A phenylalanine on one of the target's helices is the landmark of this site, ringed by aromatic and aliphatic side chains of the nanobody bound to it. The target is a Clostridium protein containing a sensor histidine kinase NatK-like C-terminal domain. Every structure and binding effect here is computed, not measured.

Target: MDNNDIESAEKYLKKITKSVESLNLKVNTGNPFADAVISEKYNICINKNIEFKCNVKIPPNFKIDPFDLCILLANALDNAIEASDKIAQKNMLKFIHIRTILNKSFIIFEIKNSILGYLSENNLTTSKDDASNHGLGLLIIKNTANKYLGTTYIETSENLFTLNIMLQT

Starting nanobody: QVQLQESGGGLVQAGGSLRLSCVASGRTLSSNLNVWFRQAPGKERKFVAAILKGYTYEAESVKGRFTISRDNAKNTVHLQMNSLKPEDTAVYYCHSFDLSKSKEYWGKGTQVTVSS

The predicted pose of the binder on its target:
Amino acid sequence: MDNNDIESAEKYLKKITKSVESLNLKVNTGNPFADAVISEKYNICINKNIEFKCNVKIPPNFKIDPFDLCILLANALDNAIEASDKIAQKNMLKFIHIRTILNKSFIIFEIKNSILGYLSENNLTTSKDDASNHGLGLLIIKNTANKYLGTTYIETSENLFTLNIMLQT
Amino acid sequence: QVQLQESGGGLVQAGGSLRLSCVASGRTLSSNLNVWFRQAPGKERKFVAAILKGYTYEAESVKGRFTISRDNAKNTVHLQMNSLKPEDTAVYYCHSFDLSKSKEYWGKGTQVTVSS
């Protein structure tokens, strides 16, 4: 077996290993469009060594356009991945946890991710949504929440960033 | 390098049918969220229907009249529009969303005009 054959086999094995790891997370939110988005972002988290937890449940009678749902979740998770991926310290856990908080009148998507503590003290944005400071992804999320008579708000602590997206049902 | 091309629009009488098609080049549609939007003159663009991995969803305003489908062999998404009403008059846009890269692709649109 020459060097090209060994390199090809190693590349193929690496692909299989990543595929098996992505199959370990079974996303079942009750909405197949949300399931697909979350699964794709989980695969990215695996590749970036970001711990990912999902406790999302979407009621079957929640009326949201699939495009709005996919855009909202994709942008929220991309922001969380980007922020968590900036952690260069070897001994810091990189993690994302997404869940839903439900009642009869609304659904809240809560996305928590790890951050470096010095950012929370120098540029703190708590309980405030300012799209001009957070780029295009947060503007898209805010506009989508407004379409569903909802809101967004952010909470930051030393090592934790939390985005809350509230939508009326 | 994704290009979306819509076809099948035109003029039709109320109660008639049209079938829109959206063909993609340079990227398979079968793994993306594929959406039809429409925009009437002077109005905002509105969601019509979506398909992802065999799951479909049609907006309430068109449910029972419009059906979204996909032909994977031809890399084509269709919108079957039945029982057309003058209110359905709009430019119809094909849209594809890459879930992994969070990237949107838009077609140029095809005109549908429903006469009374």
């Amino acid at each position: 077996m020459d060097n090209n054959d060994i390199e090809s086999a190693e590349k193929y094995l690496k692909k299989i290993t990543k595929s098996v790891e992505s199959l370990n997370l079974k996303v079942n939110t009750g909405n197949p469009f949300a399931d697909a988005v979350i699964s794709e972002k989980y695969n990215i988290c695996i590749n970036k060594n970001i711990e990912f937890k999902c406790n999302v449940k979407i009621p079957p009678n929640f009326k949201i356009d699939p495009f709005d749902l996919c855009i909202l979740l994709a942008n929220a998770l991309d922001n969380a991945i980007e922020a968590s991926d900036k952690i260069a310290q070897k001994n810091m856990l990189k993690f994302i946890h997404i869940r839903t908080i439900l009642n009869k009148s609304f659904i809240i998507f809560e996305i928590k991710n790890s951050i470096l503590g010095y950012l929370s003290e120098n540029n703190l944005t708590t309980s405030k949504d300012d799209a001009s400071n957070h780029g295009l992804g947060l503007l898209i999320i805010k506009n989508t929440a407004n379409k569903y008579l909802g809101t967004t708000y952010i909470e930051t602590s030393e090592n934790l960033f939390t985005l809350n997206i509230m939508l009326q049902t | 390098q994704v290009q979306l091309q819509e076809s099948g629009g035109g003029l039709v009488q109320a109660g008639g049918s049209l079938r829109l098609s959206c063909v993609a080049s340079g990227r398979t549609l079968s793994s993306n969220l594929n959406v039809w939007f429409r925009q009437a003159p002077g109005k905002e663009r509105k969601f019509v229907a979506a398909i992802l991995k065999g799951y479909t969803y049609e907006a309430e305003s068109v449910k029972g009249r419009f059906t979204i489908s996909r032909d994977n062999a031809k890399n084509t998404v269709h919108l079957q529009m039945n029982s057309l009403k003058p209110e359905d008059t709009a430019v119809y846009y094909c849209h594809s969303f890459d879930l992994s890269k969070s990237k949107e692709y838009w077609g140029k649109g095809t005109q549908v005009t429903v006469s009374s």

Numbering is sequential along each chain, not by an antibody scheme. The landmark is the target's Phe67, which lies in a nonpolar patch with Phe33, Pro66 and Cys70; Glu40, Lys41 and Asp78 add a charged edge. All changes are in the binder, and each trial modifies the baseline, the best design so far.

## Trial 1

Swapping in Tyr55Asn/Leu99Phe/Ser100Leu/Ser102Pro is predicted to leave a far weaker binder. No reliable complex emerges, so only the old contacts offer clues. In CDR3, Ser102 hydrogen-bonds to the target's Lys41 and Asp78, which proline's side chain cannot do. That is one plausible cause among several.

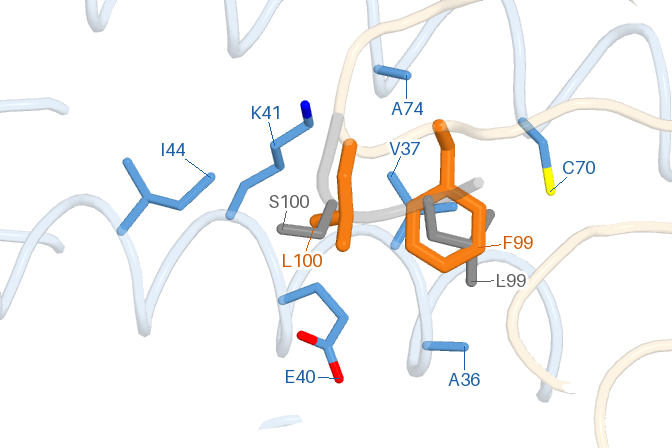
Leu99Phe and Ser100Leu near the target's Val37, Glu40 and Lys41, with old side chains gray, new ones orange and target residues blue. The close-ups each come from a single predicted structure, whose polar contacts are dashed; the text follows the consensus of the predictions, so the two can differ.

## Trial 2

Predicted binding with Leu33Tyr/Ala50Ile/Ile51Leu/Leu99Gly worsens sharply, and the binder's placement becomes uncertain. In the baseline, CDR1's Leu33 nestles among the target's Phe33, Phe67 and Cys70, while Leu99 covers its Ala36, Val37, Glu40 and Cys70. Tyrosine may crowd the first spot, and glycine would empty the second.

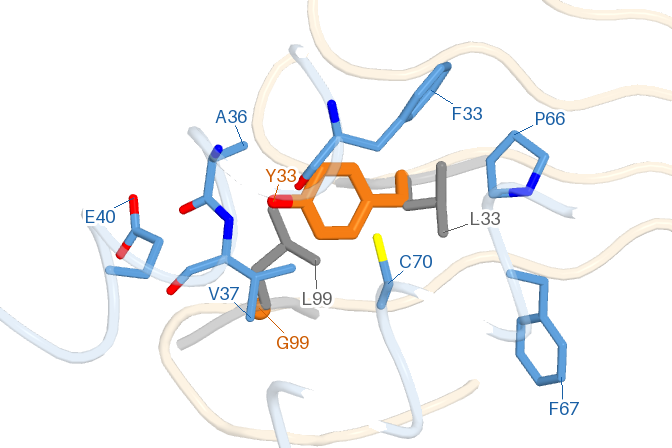
Leu33Tyr and Leu99Gly, overlaid on the baseline pose, near the target's Phe33, Val37 and Phe67.

## Trial 3

Where Tyr55His/Leu99Ile is made, computed affinity slips. CDR2's position 55 still touches the target's Pro32. Ile99 keeps the target's Val37 and Glu40 and the backbone hydrogen bond to Lys41, but loses Ala36 and Cys70. Isoleucine branches closer to the backbone than leucine, which may explain that narrower reach, though neither change is tested alone.

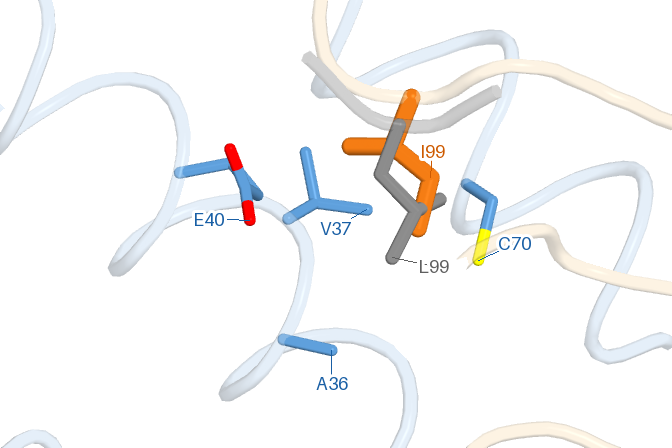
Leu99Ile beside the target's Ala36, Val37, Glu40 and Cys70.

## Trial 4

There is reason to expect that Leu33Tyr/Leu52Phe/Phe97Met/Leu99Arg makes binding much weaker. The modelled complex is too uncertain to read. All these positions make nonpolar contacts in the baseline: Leu52 meets the target's Phe33 and Ala36, and Phe97 its Cys70, Ile71 and Ala74. Reshaping them together, with a charge added, probably spoils the fit.

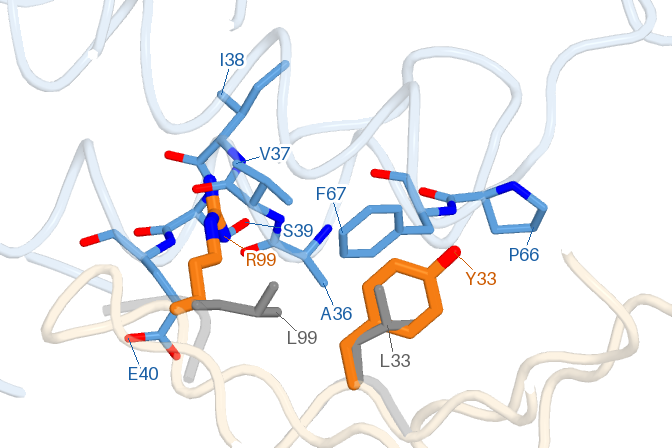
Leu33Tyr and Leu99Arg, overlaid on the baseline pose, near the target's Ala36, Glu40 and Phe67.

## Trial 5

Against the baseline, Leu29Ile/Tyr55His/Tyr57Phe/Ser102Thr is predicted to give a better binder. Thr102 keeps serine's hydrogen bonds to the target's Lys41 and Asp78 and now touches Ala74, plausibly through its extra methyl. His55 adds the target's Phe33 to Pro32, Phe57 stays against Phe33 and Pro66, and position 29 remains off the interface. Credit cannot be divided, and all four changes carry forward.

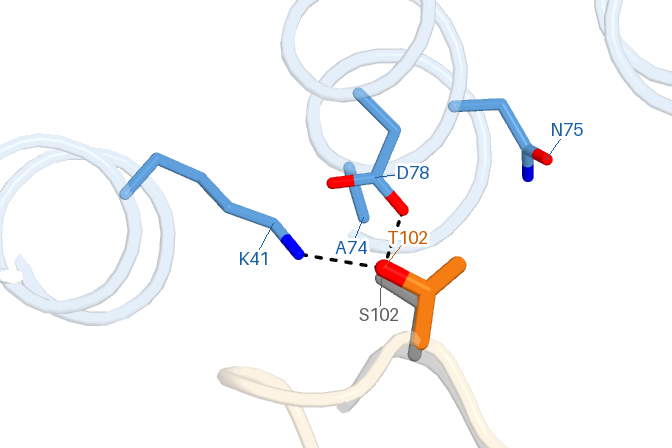
Ser102Thr among the target's Lys41, Ala74, Asn75 and Asp78.

## Trial 6

His55Met/Phe97Trp/Leu99Met/Thr102Gln in the binder greatly weakens predicted binding, leaving no dependable arrangement. Tryptophan may be too large for Phe97's place over the target's Cys70, Ile71 and Ala74, and glutamine may overshoot Thr102's hydrogen-bond partners. The methionines are also untested separately.

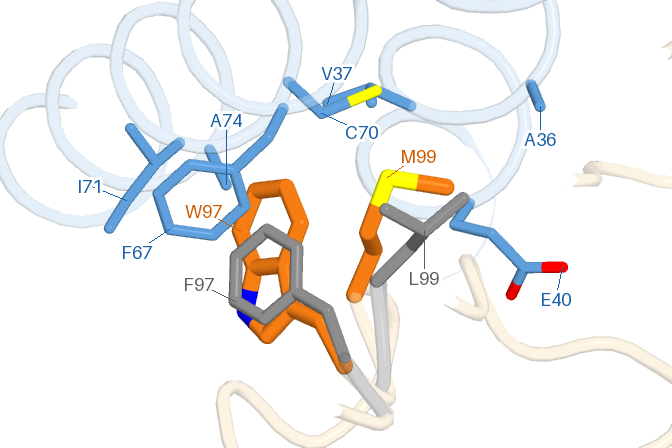
Leu99Met and Phe97Trp, overlaid on the baseline pose, near the target's Val37, Cys70 and Ile71.

## Trial 7

Swapping in Phe57Tyr/Thr102Asn is expected to leave a much weaker binder. Yet Tyr57 still meets the target's Phe33 and Pro66. Asn102 keeps the bonds to the target's Lys41 and Asp78 and the contact with Ala74, even adding a hydrogen bond to Ala74's backbone. The contacts do not explain the drop; an extra hydrogen bond guarantees nothing.

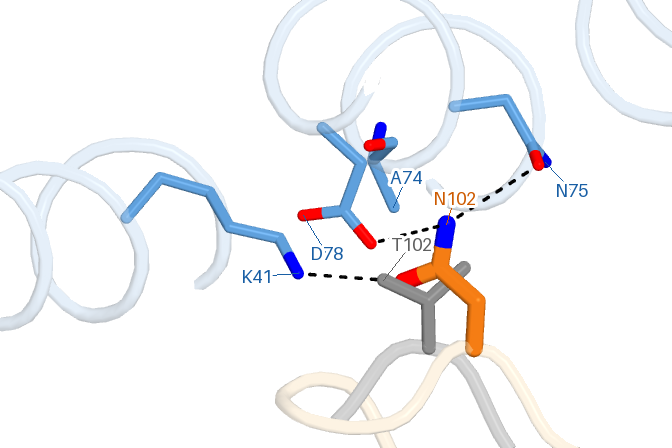
Thr102Asn among the target's Lys41, Ala74, Asn75 and Asp78.

## Trial 8

Modelled binding with Thr28Ser holds about level. Neither side chain at this CDR1 position makes lasting contact with the target, so losing a methyl presumably matters little. The baseline keeps Thr28.

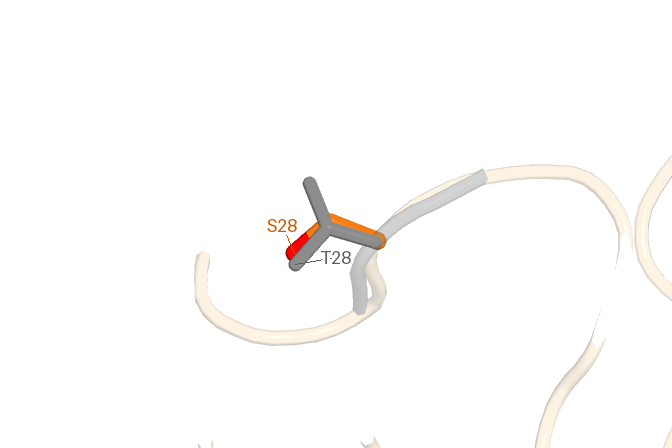
Thr28Ser, with no target residue close enough to draw.

## Trial 9

Where Gly54Glu/Lys101Ser is made, predicted affinity climbs. CDR2's position 54 stays clear of the target, and CDR3's position 101 only grazes the target's Lys41 before and after, so contacts offer no explanation. Removing a positive charge near that lysine might ease repulsion, but the changes are not separated. Both join the baseline.

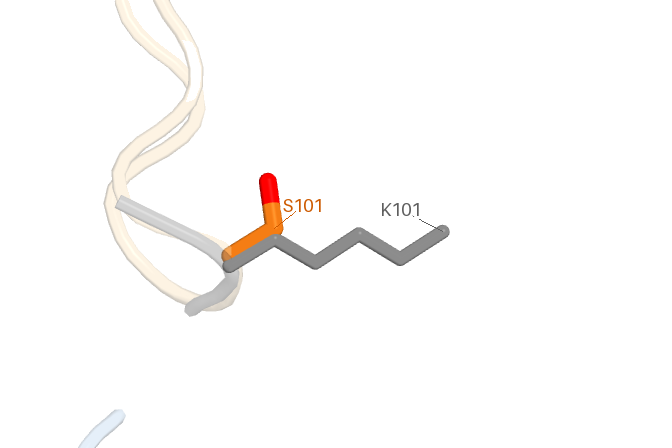
Lys101Ser, with no target residue close enough to draw.

## Trial 10

There is reason to expect that Leu52Gln/Phe97Glu makes binding far weaker. No trustworthy binding mode is found. Glutamine brings an amide to the target's Phe33 and Ala36, and glutamate a charge to its Cys70, Ile71 and Ala74. Burying polar groups without partners is costly, which likely matters here.

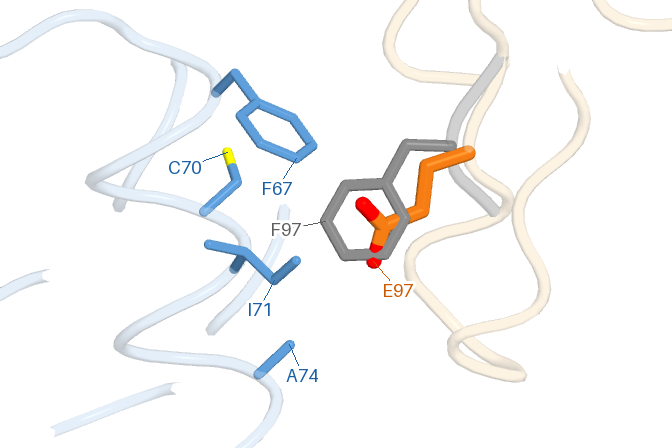
Phe97Glu, overlaid on the baseline pose, near the target's Phe67, Cys70, Ile71 and Ala74.

## Trial 11

Against the baseline, Glu104Gly is predicted to make a better binder. CDR3's Glu104 lies against the target's Phe67; glycine gives up that contact, while Leu99 regains a contact with the target's Glu40 seen in the starting design. Because this change stands alone, it earns the credit. A carboxylate may suit the aromatic patch poorly, or glycine may let the loop settle. Gly104 is kept.

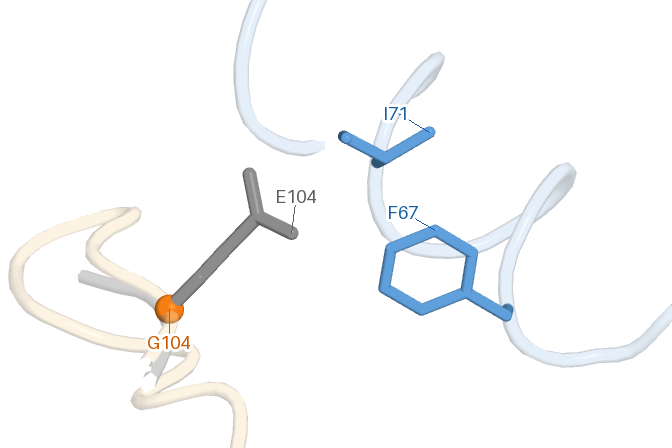
Glu104Gly beside the target's Phe67 and Ile71.

## Trial 12

Leu33Gln/Phe57Arg in the binder sharply weakens expected binding, and the complex cannot be placed with confidence. Leu33 and Phe57 both lean on the target's Phe33, with Leu33 also reaching Phe67 and Cys70, and Phe57 reaching Pro66. An amide and a charged side chain probably match this greasy surface badly.

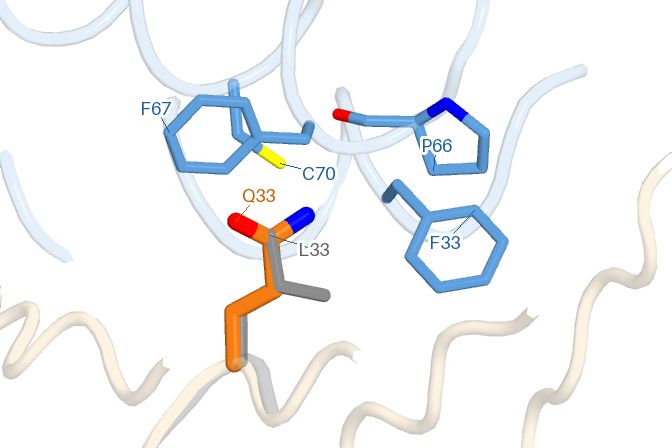
Leu33Gln, overlaid on the baseline pose, near the target's Phe33, Pro66, Phe67 and Cys70.

## Trial 13

Swapping in Phe57Leu/His95Ile/Leu99Phe/Ser101Arg is predicted to leave a weaker binder. Leu57, Ile95 and Phe99 keep their predecessors' partners, while Arg101 makes no stable contact. The binder's Thr102 and Trp106 gain the target's Asn75 and Phe67, respectively, but Ser100 loses its backbone hydrogen bond to the target's Lys41. That loss, or the restored positive charge, may outweigh the gains.

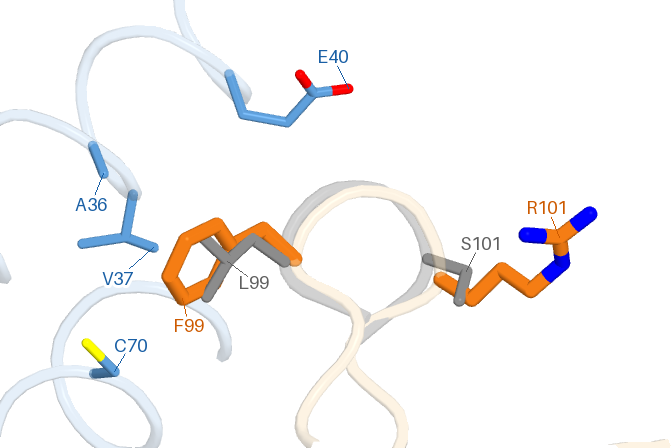
Leu99Phe and Ser101Arg, shown with the target's Ala36, Val37, Glu40 and Cys70.

## Trial 14

Computed binding with Phe57Tyr/Leu99Ile holds roughly steady, and the baseline stays. Tyr57 keeps the target's Phe33 and Pro66, and Ile99 again loses its Ala36 and Cys70. New contacts may compensate: the binder's Val35 meets the target's Phe67, and Ser100 hydrogen-bonds to its Glu40. Tolerance of Tyr57 here casts suspicion on Asn102 in trial 7, although the backgrounds differ.

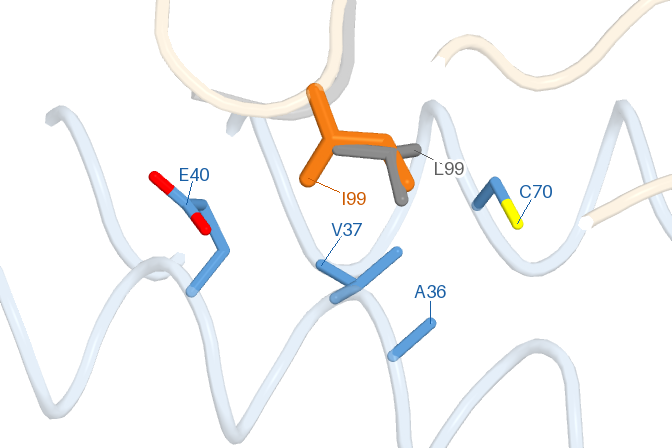
Leu99Ile beside the target's Ala36, Val37, Glu40 and Cys70.

## Trial 15

Where Ala50Gly/Leu99Val is made, predicted affinity falls steeply. Gly50 loses alanine's faint contact with the target's Pro66, and Val99, like isoleucine, misses Ala36 and Cys70. Elsewhere the binder's Leu33, Phe47 and Phe97 lose the target's Phe33, Pro66 and Phe67, respectively, although His55 gains Phe33 and Thr102 gains Asn75. Shrinking both side chains seems to unseat the nonpolar core.

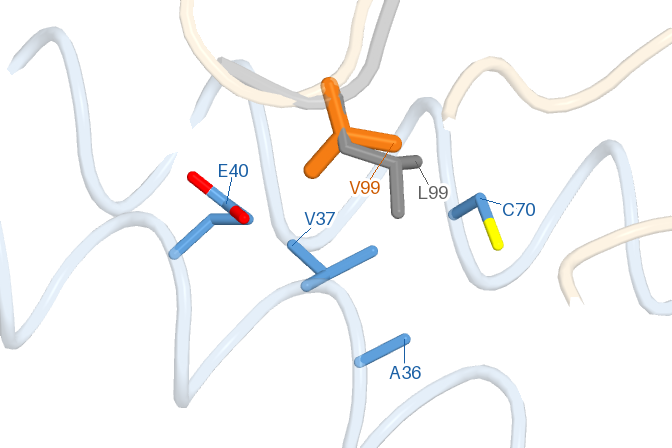
Leu99Val beside the target's Ala36, Val37, Glu40 and Cys70.

## What the target wants

The best design comes from trial 11. It carries Leu29Ile/Gly54Glu/Tyr55His/Tyr57Phe/Lys101Ser/Ser102Thr/Glu104Gly, has a confidently modelled interface, and is predicted to bind far better than the start.

Final nanobody: QVQLQESGGGLVQAGGSLRLSCVASGRTISSNLNVWFRQAPGKERKFVAAILKEHTFEAESVKGRFTISRDNAKNTVHLQMNSLKPEDTAVYYCHSFDLSSTKGYWGKGTQVTVSS

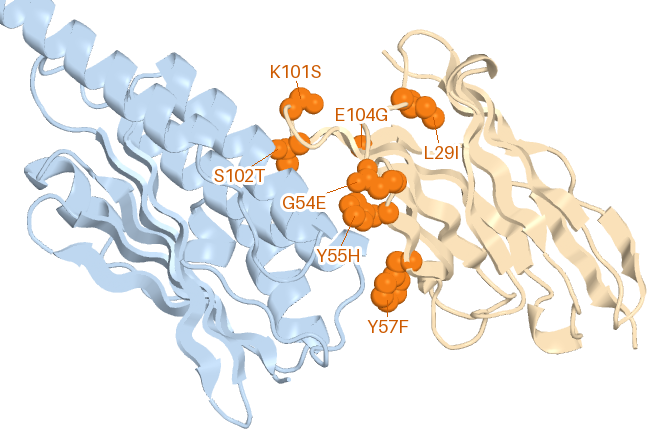
The final complex, with the target pale blue, the binder pale orange and side chains that differ from the start as orange spheres.

The predictions favor a close-fitting, largely nonpolar core. The binder's Leu33, Phe37, Phe47, His95 and Phe97 surround the target's Phe67. Leu52 and an aromatic residue at binder position 57 cover the target's Phe33, with His55 against neighboring Pro32. Leucine at binder position 99 spans the target's Ala36, Val37, Glu40 and Cys70; isoleucine reaches less and is tolerated in only one setting.

At the charged edge, they favor backbone hydrogen bonds from binder positions 99 and 100 to the target's Lys41, and a small hydroxyl side chain, threonine, at 102 to bridge Lys41 and Asp78. They also prefer glycine to glutamate at binder position 104.

They argue against polar, charged or bulkier replacements at binder positions 33, 52 and 97, against shrinking 99, and perhaps against positive charge at 101. Those warnings all come from combined changes, so they are less certain than the preference for Gly104.